The target is pyrroloquinoline quinone biosynthesis protein PqqD, from candidate division MSBL1.

Target sequence: MELSKHAKVRMEKFGAVIFDTLKEDVFTTNEQGAEIVQLLQNGKSQREIIEELTNRYDENHDDIASDVNNFLDELAEKEILVGVE

Starting nanobody, numbered sequentially along the chain: QVQLVESGGGSVQAGGSLRLSCAASGYIYSSGAMAWFRQAPGKGDERVAVIYLGDGDTNYADSVKGRFTISQDNAKNTVYLQMNSLKPEDTALYYCASLSPSSRFGNELNWGQGTQVTVSS

Here is the predicted structure of the unmutated complex.
């Protein structure tokens, strides 16, 4: 999976702003969501993202995995994330 | 949930000033932010200024630093963009946006319809 080539990311204090240059649409995240976006920009897999956030926030692994999966599904539905199975 | 109404746009000669207003109805979260964006033909969207409602911190695009000022009036639920020393390249549709928490990782983005600013030389 990877970010669409039409997705332009701007990092702000409040989170990430993702401009879809094809659809002329905007999606935004909070600060923790911006970390996921950065990991995606660095080529991390879904599994690697879940593991990194689990360690970073010292939270229950299954809860983090569920929240990350829901977020990645939302990005895929908006066509910001491509190559998701 | 939040409705945003912009005003203050118009035509002005280079070097002039305009003050844009963004009045919000509905709830504005103190952990959120209000921002001004602009869109000019062929340039895409640019975030011009942002104000963080919790601490009042601000940030500006390099292209407008020193000329534009974003401010808030919490009693009126209104955010302003004071635009001084306007240049023809500032010509754009200006729209405000509110950002509020929506999920574990996401923010909800709401925006108004925009107000046109035209700067002639």
């Amino acid at each position: 999976m990877e970010l669409s080539k039409h997705a332009k990311v701007r990092m702000e204090k409040f989170g990430a702003v993702i401009f879809d240059t094809l659809k002329e649409d905007v999606f935004t995240t909070n600060e923790q969501g911006a970390e996921i976006v950065q990991l995606l920009q660095n080529g991390k897999s879904q599994r690697e993202i879940i593991e990194e956030l689990t360690n970073r926030y010292d939270e229950n692994h299954d809860d983090i995995a569920s929240d990350v999966n829901n977020f990645l599904d939302e990005l895929a539905e908006k066509e910001i994330l491509v190559g998701v199975e | 949930q939040v409705q945003l109404v912009e005003s203050g746009g118009g035509s002005v000669q280079a070097g002039g000033s305009l003050r844009l207003s963004c009045a919000a109805s509905g709830y504005i979260y103190s952990s959120g932010a209000m921002a001004w964006f602009r869109q000019a033909p062929g340039k895409g969207d640019e975030r011009v200024a942002v104000i963080y409602l919790g601490d009042g911190d601000t940030n500006y695009a390099d292209s407008v630093k020193g000329r534009f000022t974003i401010s808030q009036d919490n009693a009126k639920n209104t955010v302003y963009l004071q635009m001084n020393s306007l240049k023809p390249e500032d010509t754009a549709l200006y729209y405000c946006a509110s950002l509020s928490p929506s999920s574990r990782f996401g923010n909800e983005l709401n925006w108004g319809q925009g107000t046109q600013v035209t700067v002639s030389s």

All structures and binding effects here are predictions from modelled interfaces, not measurements.

## Three edits in CDR3

What happens when the binder takes L to W at position 99, N to Y at 107 and L to Q at 109? This mutant is predicted to bind far more weakly. The leucines touched target F14, V26 and T28, while N107 hydrogen-bonded to target T28 and T29. The mutant cannot be placed reliably, so the cause stays unclear.

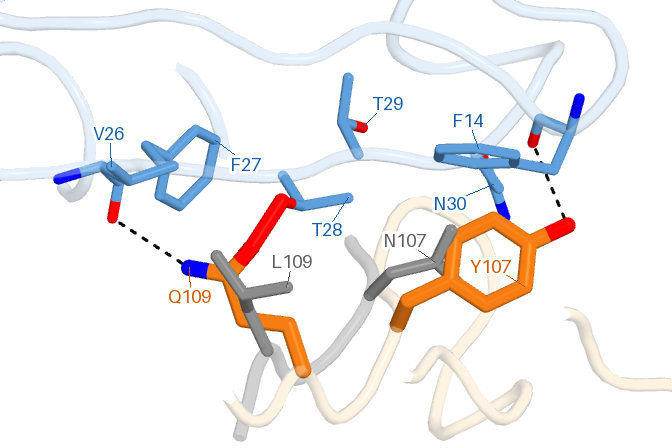
N to Y at 107 and L to Q at 109 near target V26, T28 and T29, with old side chains gray, new ones orange and target residues blue. Here and below, any dashes link polar atoms that lie close in one sampled model; the description keeps to bonds found in a majority of the models.

## Charges and a ring

How about D to Y at position 57, R to Y at 104 and F to I at 105? Together they are computed to be highly unfavorable. D57 in CDR2 paired with target K13. In CDR3, R104 paired with target E59 and D67, and F105 nestled against target I36, V68 and F71. No dependable pose emerges to show which loss matters.

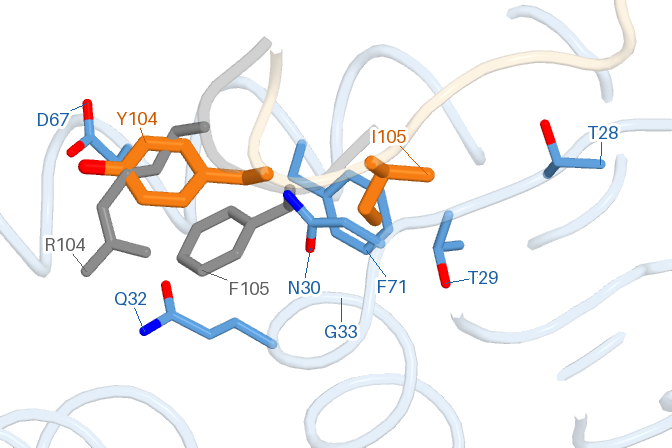
F to I at 105 and R to Y at 104, overlaid on the parent pose near target N30, D67 and F71.

## Proline at 109

Does L to P at position 109 help? It is predicted to weaken binding greatly. The leucine rested on target V26 and T28. The new pose is uncertain, but proline may sacrifice that packing and distort the backbone.

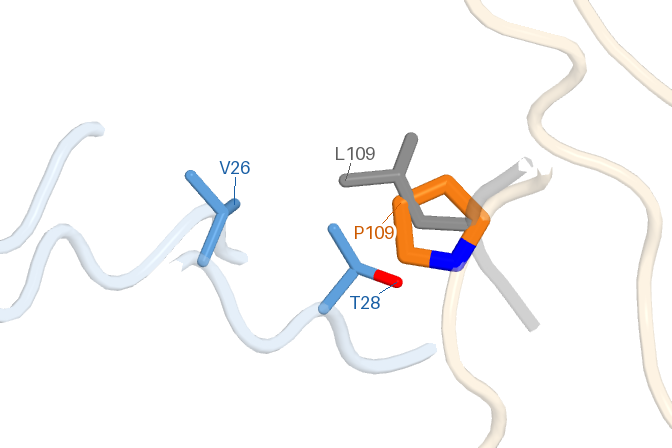
L to P at 109, overlaid on the parent pose beside target V26 and T28.

## Charges in two loops

What do S to D at position 31 and G to R at 106 do? The mutant is predicted to bind more tightly and becomes the parent sequence. Position 31, in CDR1, makes no lasting contact either way. G106 only grazed the target, whereas R106 lies against target F27 and F71, hydrogen-bonds to the T28 backbone and forms a salt bridge with E74. Arginine's long, positive side chain plausibly suits aromatic rings beside an acid, though neither edit is tested alone.

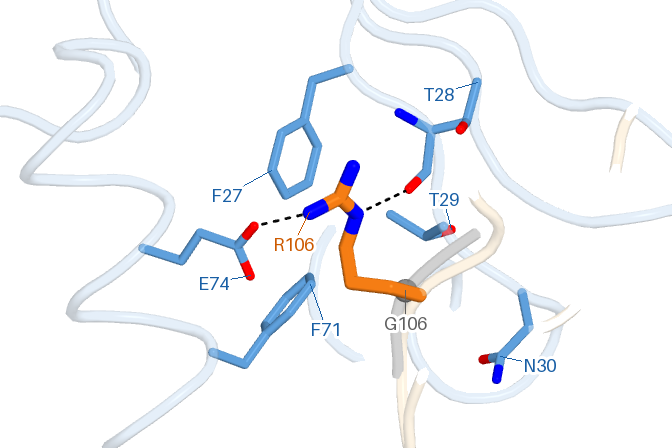
G to R at 106 near target F27, T28, F71 and E74.

## Glutamate and glutamine

Can the binder use D to E at position 57 with F to Q at 105? This is a far poorer predicted binder, with no trustworthy pose. Glutamate keeps the charge that paired with target K13, but glutamine is polar where F105 filled a largely hydrophobic pocket, a possible mismatch.

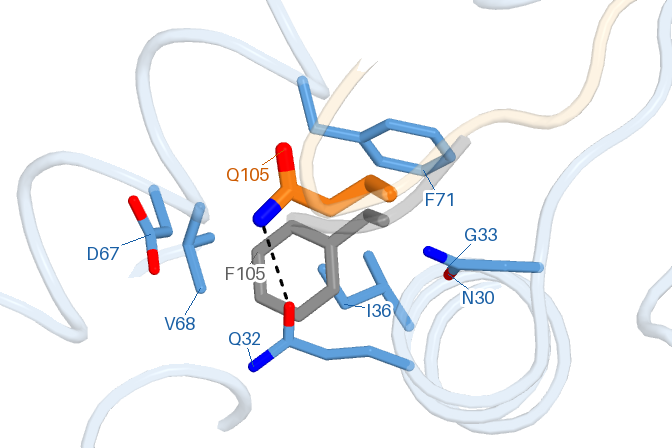
F to Q at 105 near target I36, V68 and F71.

## Three neighbors

What follows from S to T at position 103, R to E at 104 and F to T at 105? By the model, the mutant is much less likely to bind. All three original residues made backbone hydrogen bonds to target N30. The new contacts are unresolved, but the ring is gone, and E104 could repel target E59 and D67.

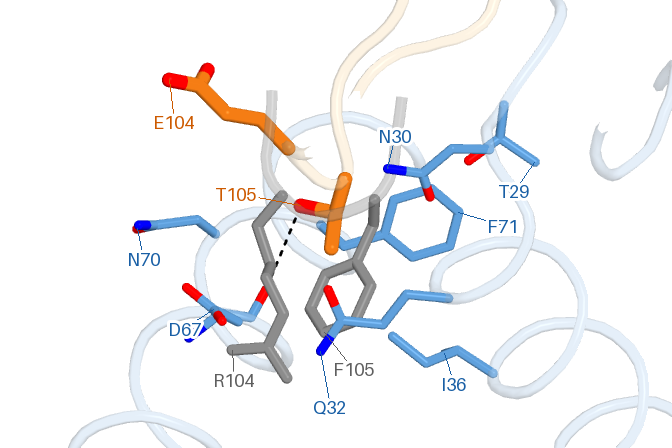
F to T at 105 and R to E at 104 near target N30, D67 and F71.

## Proline at 103

Is S to P at position 103 useful? The edit is computed to be unfavorable. Serine's backbone hydrogen bond to target N30 disappears, and proline finds no stable contact, perhaps because its ring restricts the loop.

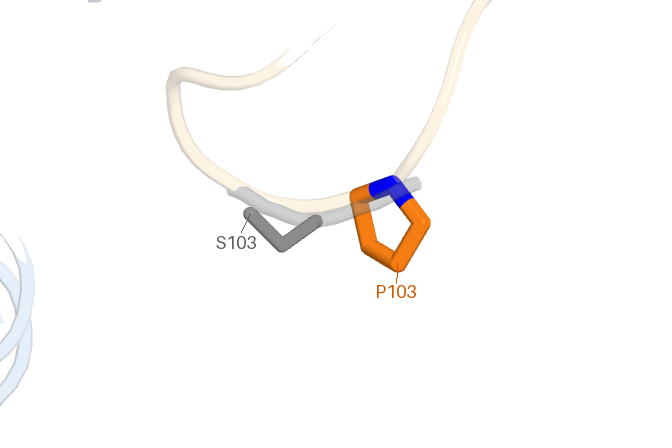
S to P at 103, with no target residue close enough to show.

## Two aromatic positions

How do Y to P at position 52 and F to L at 105 fare? They are predicted to weaken binding sharply. Y52, in CDR2, lay against target K13 and F14, and F105 sat between the target's helices. Both replacements lack a flat ring, which may cost packing, but the model settles on no clear arrangement.

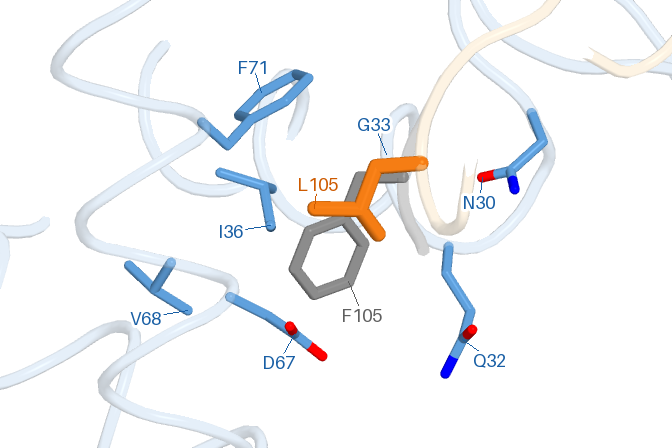
F to L at 105 near target I36, V68 and F71.

## Larger side chains

What about Y to W at position 52 with S to L at 103? Predicted binding is much weaker. Y52 hydrogen-bonded to the target's K13 backbone, and S103 to target N30. Added bulk might disturb either site, though without a reliable pose that is a guess.

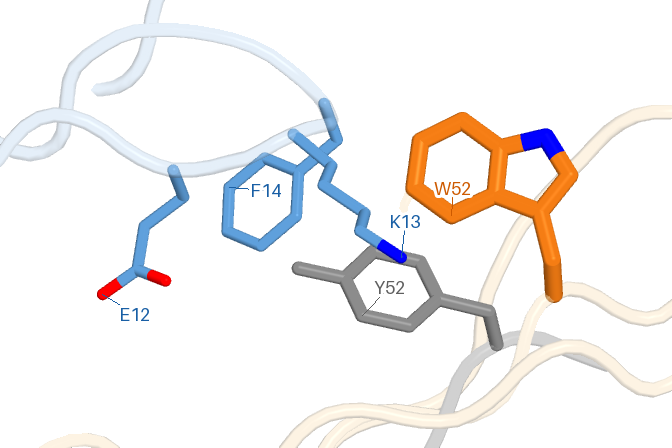
Y to W at 52 near target E12, K13 and F14.

## A hydroxyl and a charge

Do Y to F at position 52 and R to T at 104 pay off? The mutant is a poorer predicted binder. F52 still touches target K13 and F14 but loses tyrosine's hydrogen bond, and binder D55 loses its salt bridge to K13. T104 keeps the backbone bond to target N30 while giving up the Q32 hydrogen bond and the E59 and D67 salt bridges. These polar losses probably add up.

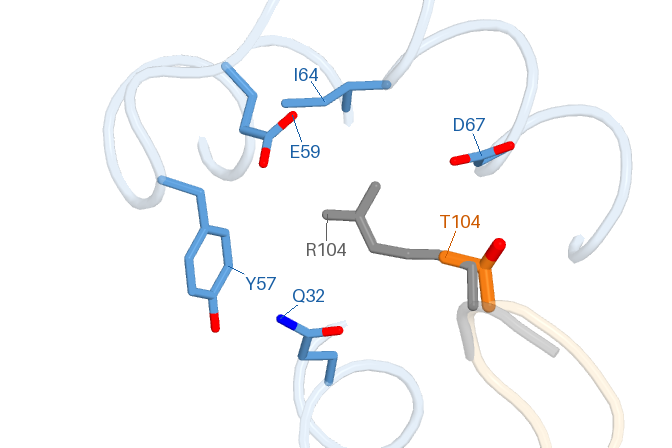
R to T at 104 near target Q32, E59 and D67.

## Glutamate at 105

What does F to E at position 105 do alone? It is computed to be strongly unfavorable and leaves the pose undetermined. The ring's pocket is lined by target I36, V68 and F71 and bordered by D67, so glutamate would likely bury a charge beside another acid.

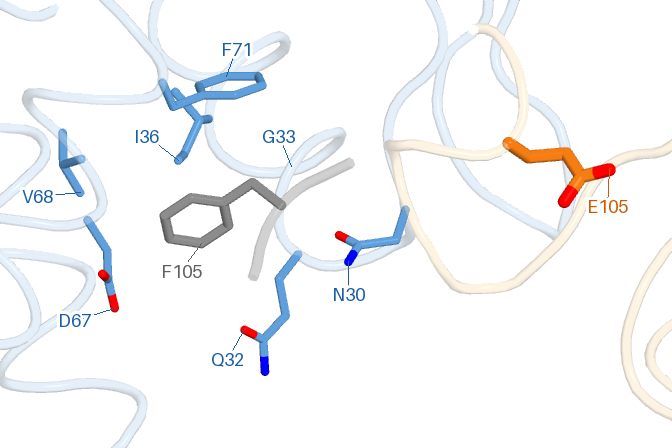
F to E at 105, overlaid on the parent pose near target I36, D67 and F71.

## Three charged positions

How does the binder respond to D to S at position 55, D to E at 57 and R to K at 106? It is predicted to bind more weakly. S55 drops the salt bridge to target K13, while E57 keeps its own. K106 still reaches target F27 and E74, but misses F71 and the T28 backbone. Losses in either loop could be responsible.

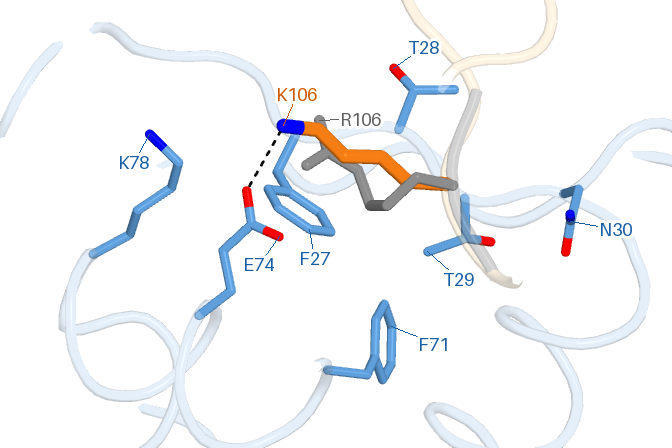
R to K at 106 near target F27, F71 and E74.

## Serine and histidine

Are L to S at position 99 and F to H at 105 an improvement? The model finds this mutant far less likely to bind and cannot place it with confidence. Serine offers little to replace leucine's packing against target F14 and T28, and histidine may be too polar for the pocket F105 occupied.

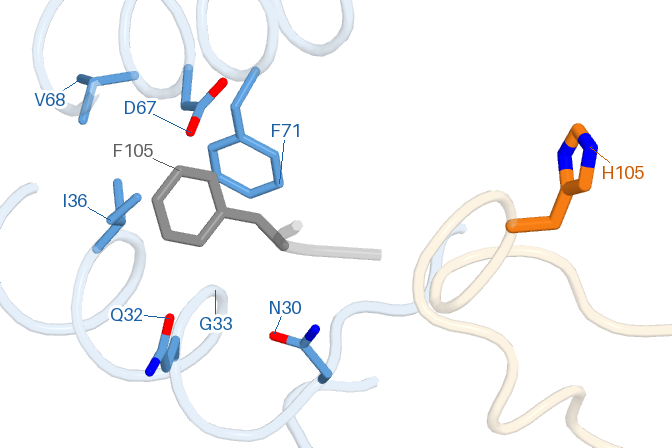
F to H at 105, overlaid on the parent pose near target I36, V68 and F71.

## Phenylalanine at 32

What comes of G to F at position 32? It is predicted to strengthen binding and joins the parent sequence. This CDR1 glycine had no persistent contact, whereas the new ring meets target F14, probably covering more of its hydrophobic surface. Binder N107 also regains a backbone-to-backbone hydrogen bond with target T28, in place of another bond to that residue.

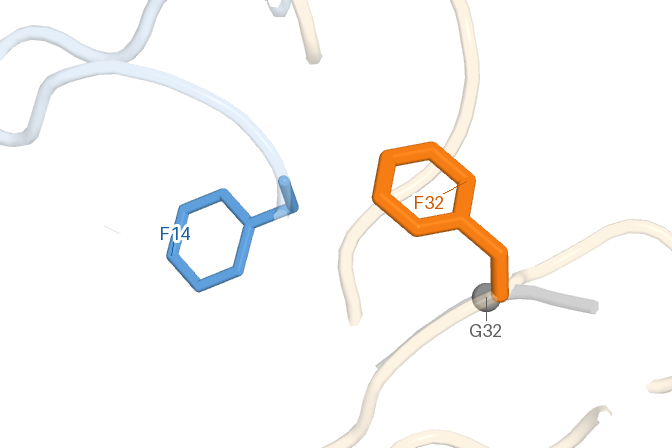
G to F at 32 beside target F14.

## Methionine at 33

And A to M at position 33, next door? This mutant is a much poorer predicted binder. Methionine presses against target F14, which alanine only brushed, but binder V50 loses its contact with that ring. The longer side chain may crowd the site.

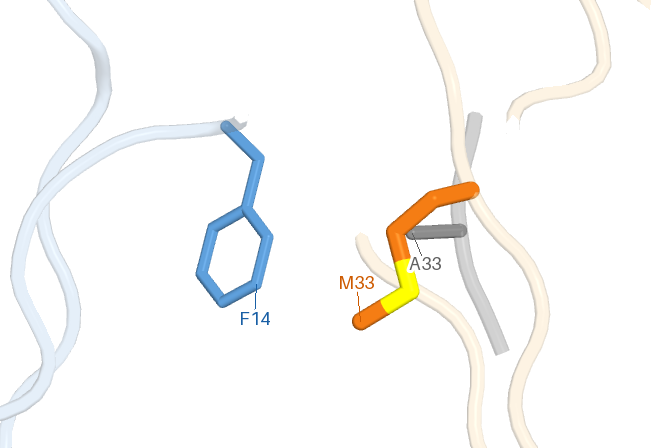
A to M at 33 beside target F14.

## Polar swaps in CDR3

Where do S to N at position 103, R to K at 104 and R to Q at 106 lead? The combination is computed to be unfavorable. Position 103 hardly touches target N30 either way. K104 keeps the salt bridge to target E59 but loses the one to D67 and the Q32 hydrogen bond. Q106 trades the salt bridge with target E74 for a hydrogen bond and releases the T28 backbone. Arginine's broad, charged tip seems to reach more partners.

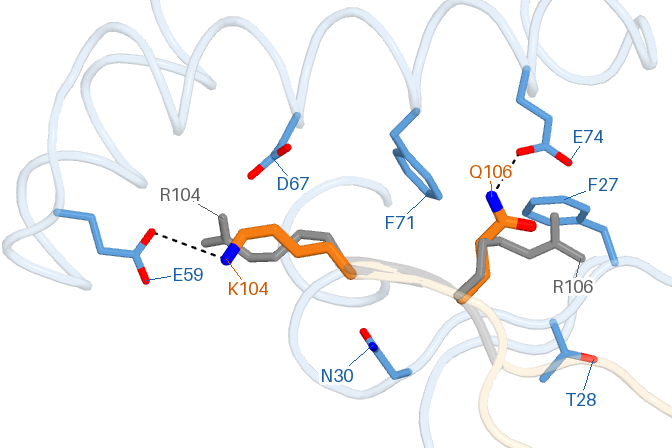
R to Q at 106 and R to K at 104 near target E59, D67 and E74.

## Asparagine at 105

Does F to N at position 105 suit the target? Binding is predicted to be far weaker, and no convincing pose appears. A small polar amide presumably cannot replace the ring against target I36, V68 and F71.

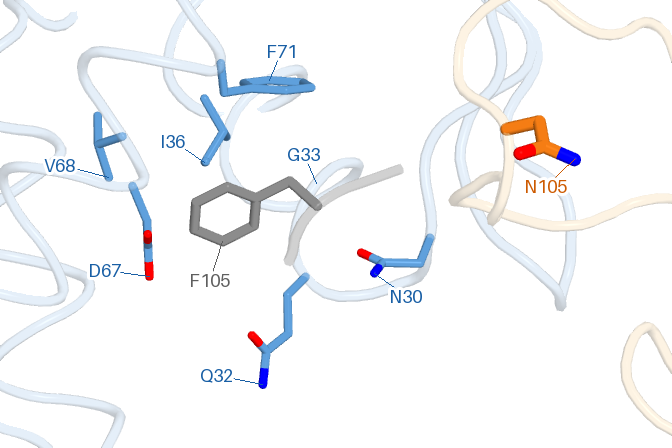
F to N at 105, overlaid on the parent pose near target I36, V68 and F71.

## Leucine at 33

How does A to L at position 33 compare with the parent sequence? It is computed to be very unfavorable. Leucine contacts target F14 more fully than alanine, but binder V50 again loses that ring, while framework D45 and W111 lose target F19 and V26. As with methionine, bulk may push the partners out of alignment.

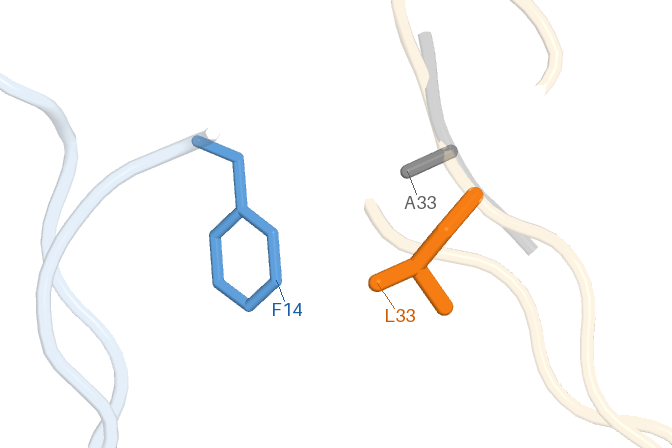
A to L at 33 beside target F14.

## Nonpolar swaps in two loops

What is the effect of Y to F at position 52, N to L at 107 and L to F at 109? The mutant is predicted to bind more tightly and becomes the parent sequence. F52 leaves target K13, keeps F14 and adds R10, E12 and V17. L107 gives up asparagine's hydrogen bonds to the target's F14 and T29 backbones, but gains packing against F14 and T28 and retains its backbone pairing with T28. F109 touches target V26 instead of T28, and framework F37 shifts from target F19 to V26. The binder appears to resettle on this partly hydrophobic surface, and no single edit can take the credit.

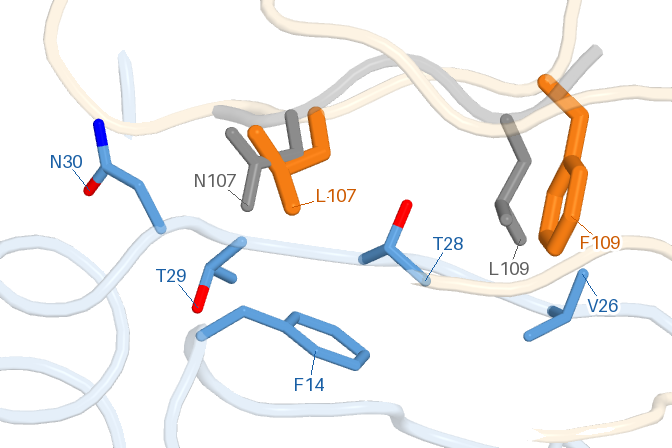
N to L at 107 and L to F at 109 near target F14, V26 and T28.

## What the predictions favor

The best design carries D31, F32, F52, R106, L107 and F109, and is a far better predicted binder than the starting nanobody.

Final sequence: QVQLVESGGGSVQAGGSLRLSCAASGYIYSDFAMAWFRQAPGKGDERVAVIFLGDGDTNYADSVKGRFTISQDNAKNTVYLQMNSLKPEDTALYYCASLSPSSRFRLEFNWGQGTQVTVSS

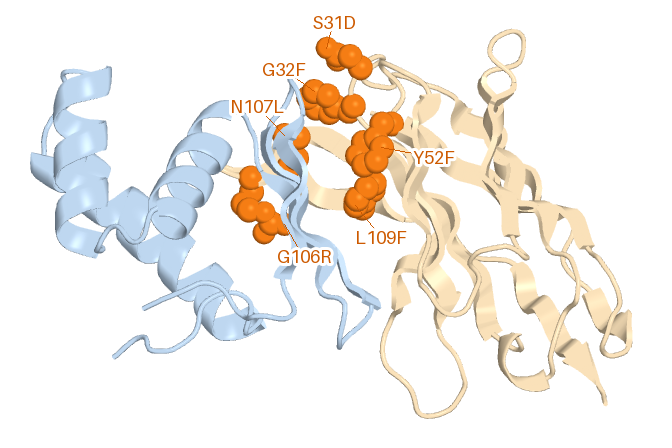
The final complex, with the target pale blue, the binder pale orange and side chains that differ from the start as orange spheres.

The predictions favor a CDR3 anchored by F105 in the pocket formed by target I36, V68 and F71. Arginines flank it, R104 pairing with target E59 and D67 and R106 with target E74, while the loop's backbone bonds to target T28 and N30. Nonpolar side chains at binder positions 32, 52, 99 and 107 surround target F14, and another at 109 covers target V26, though several of these are only tested in combination.

The predictions argue against polar or charged replacements for F105, and no mutant with an aliphatic residue there fares well either. They also disfavor proline at 103 or 109, and bulk at 33, where a small alanine seems to leave room for target F14.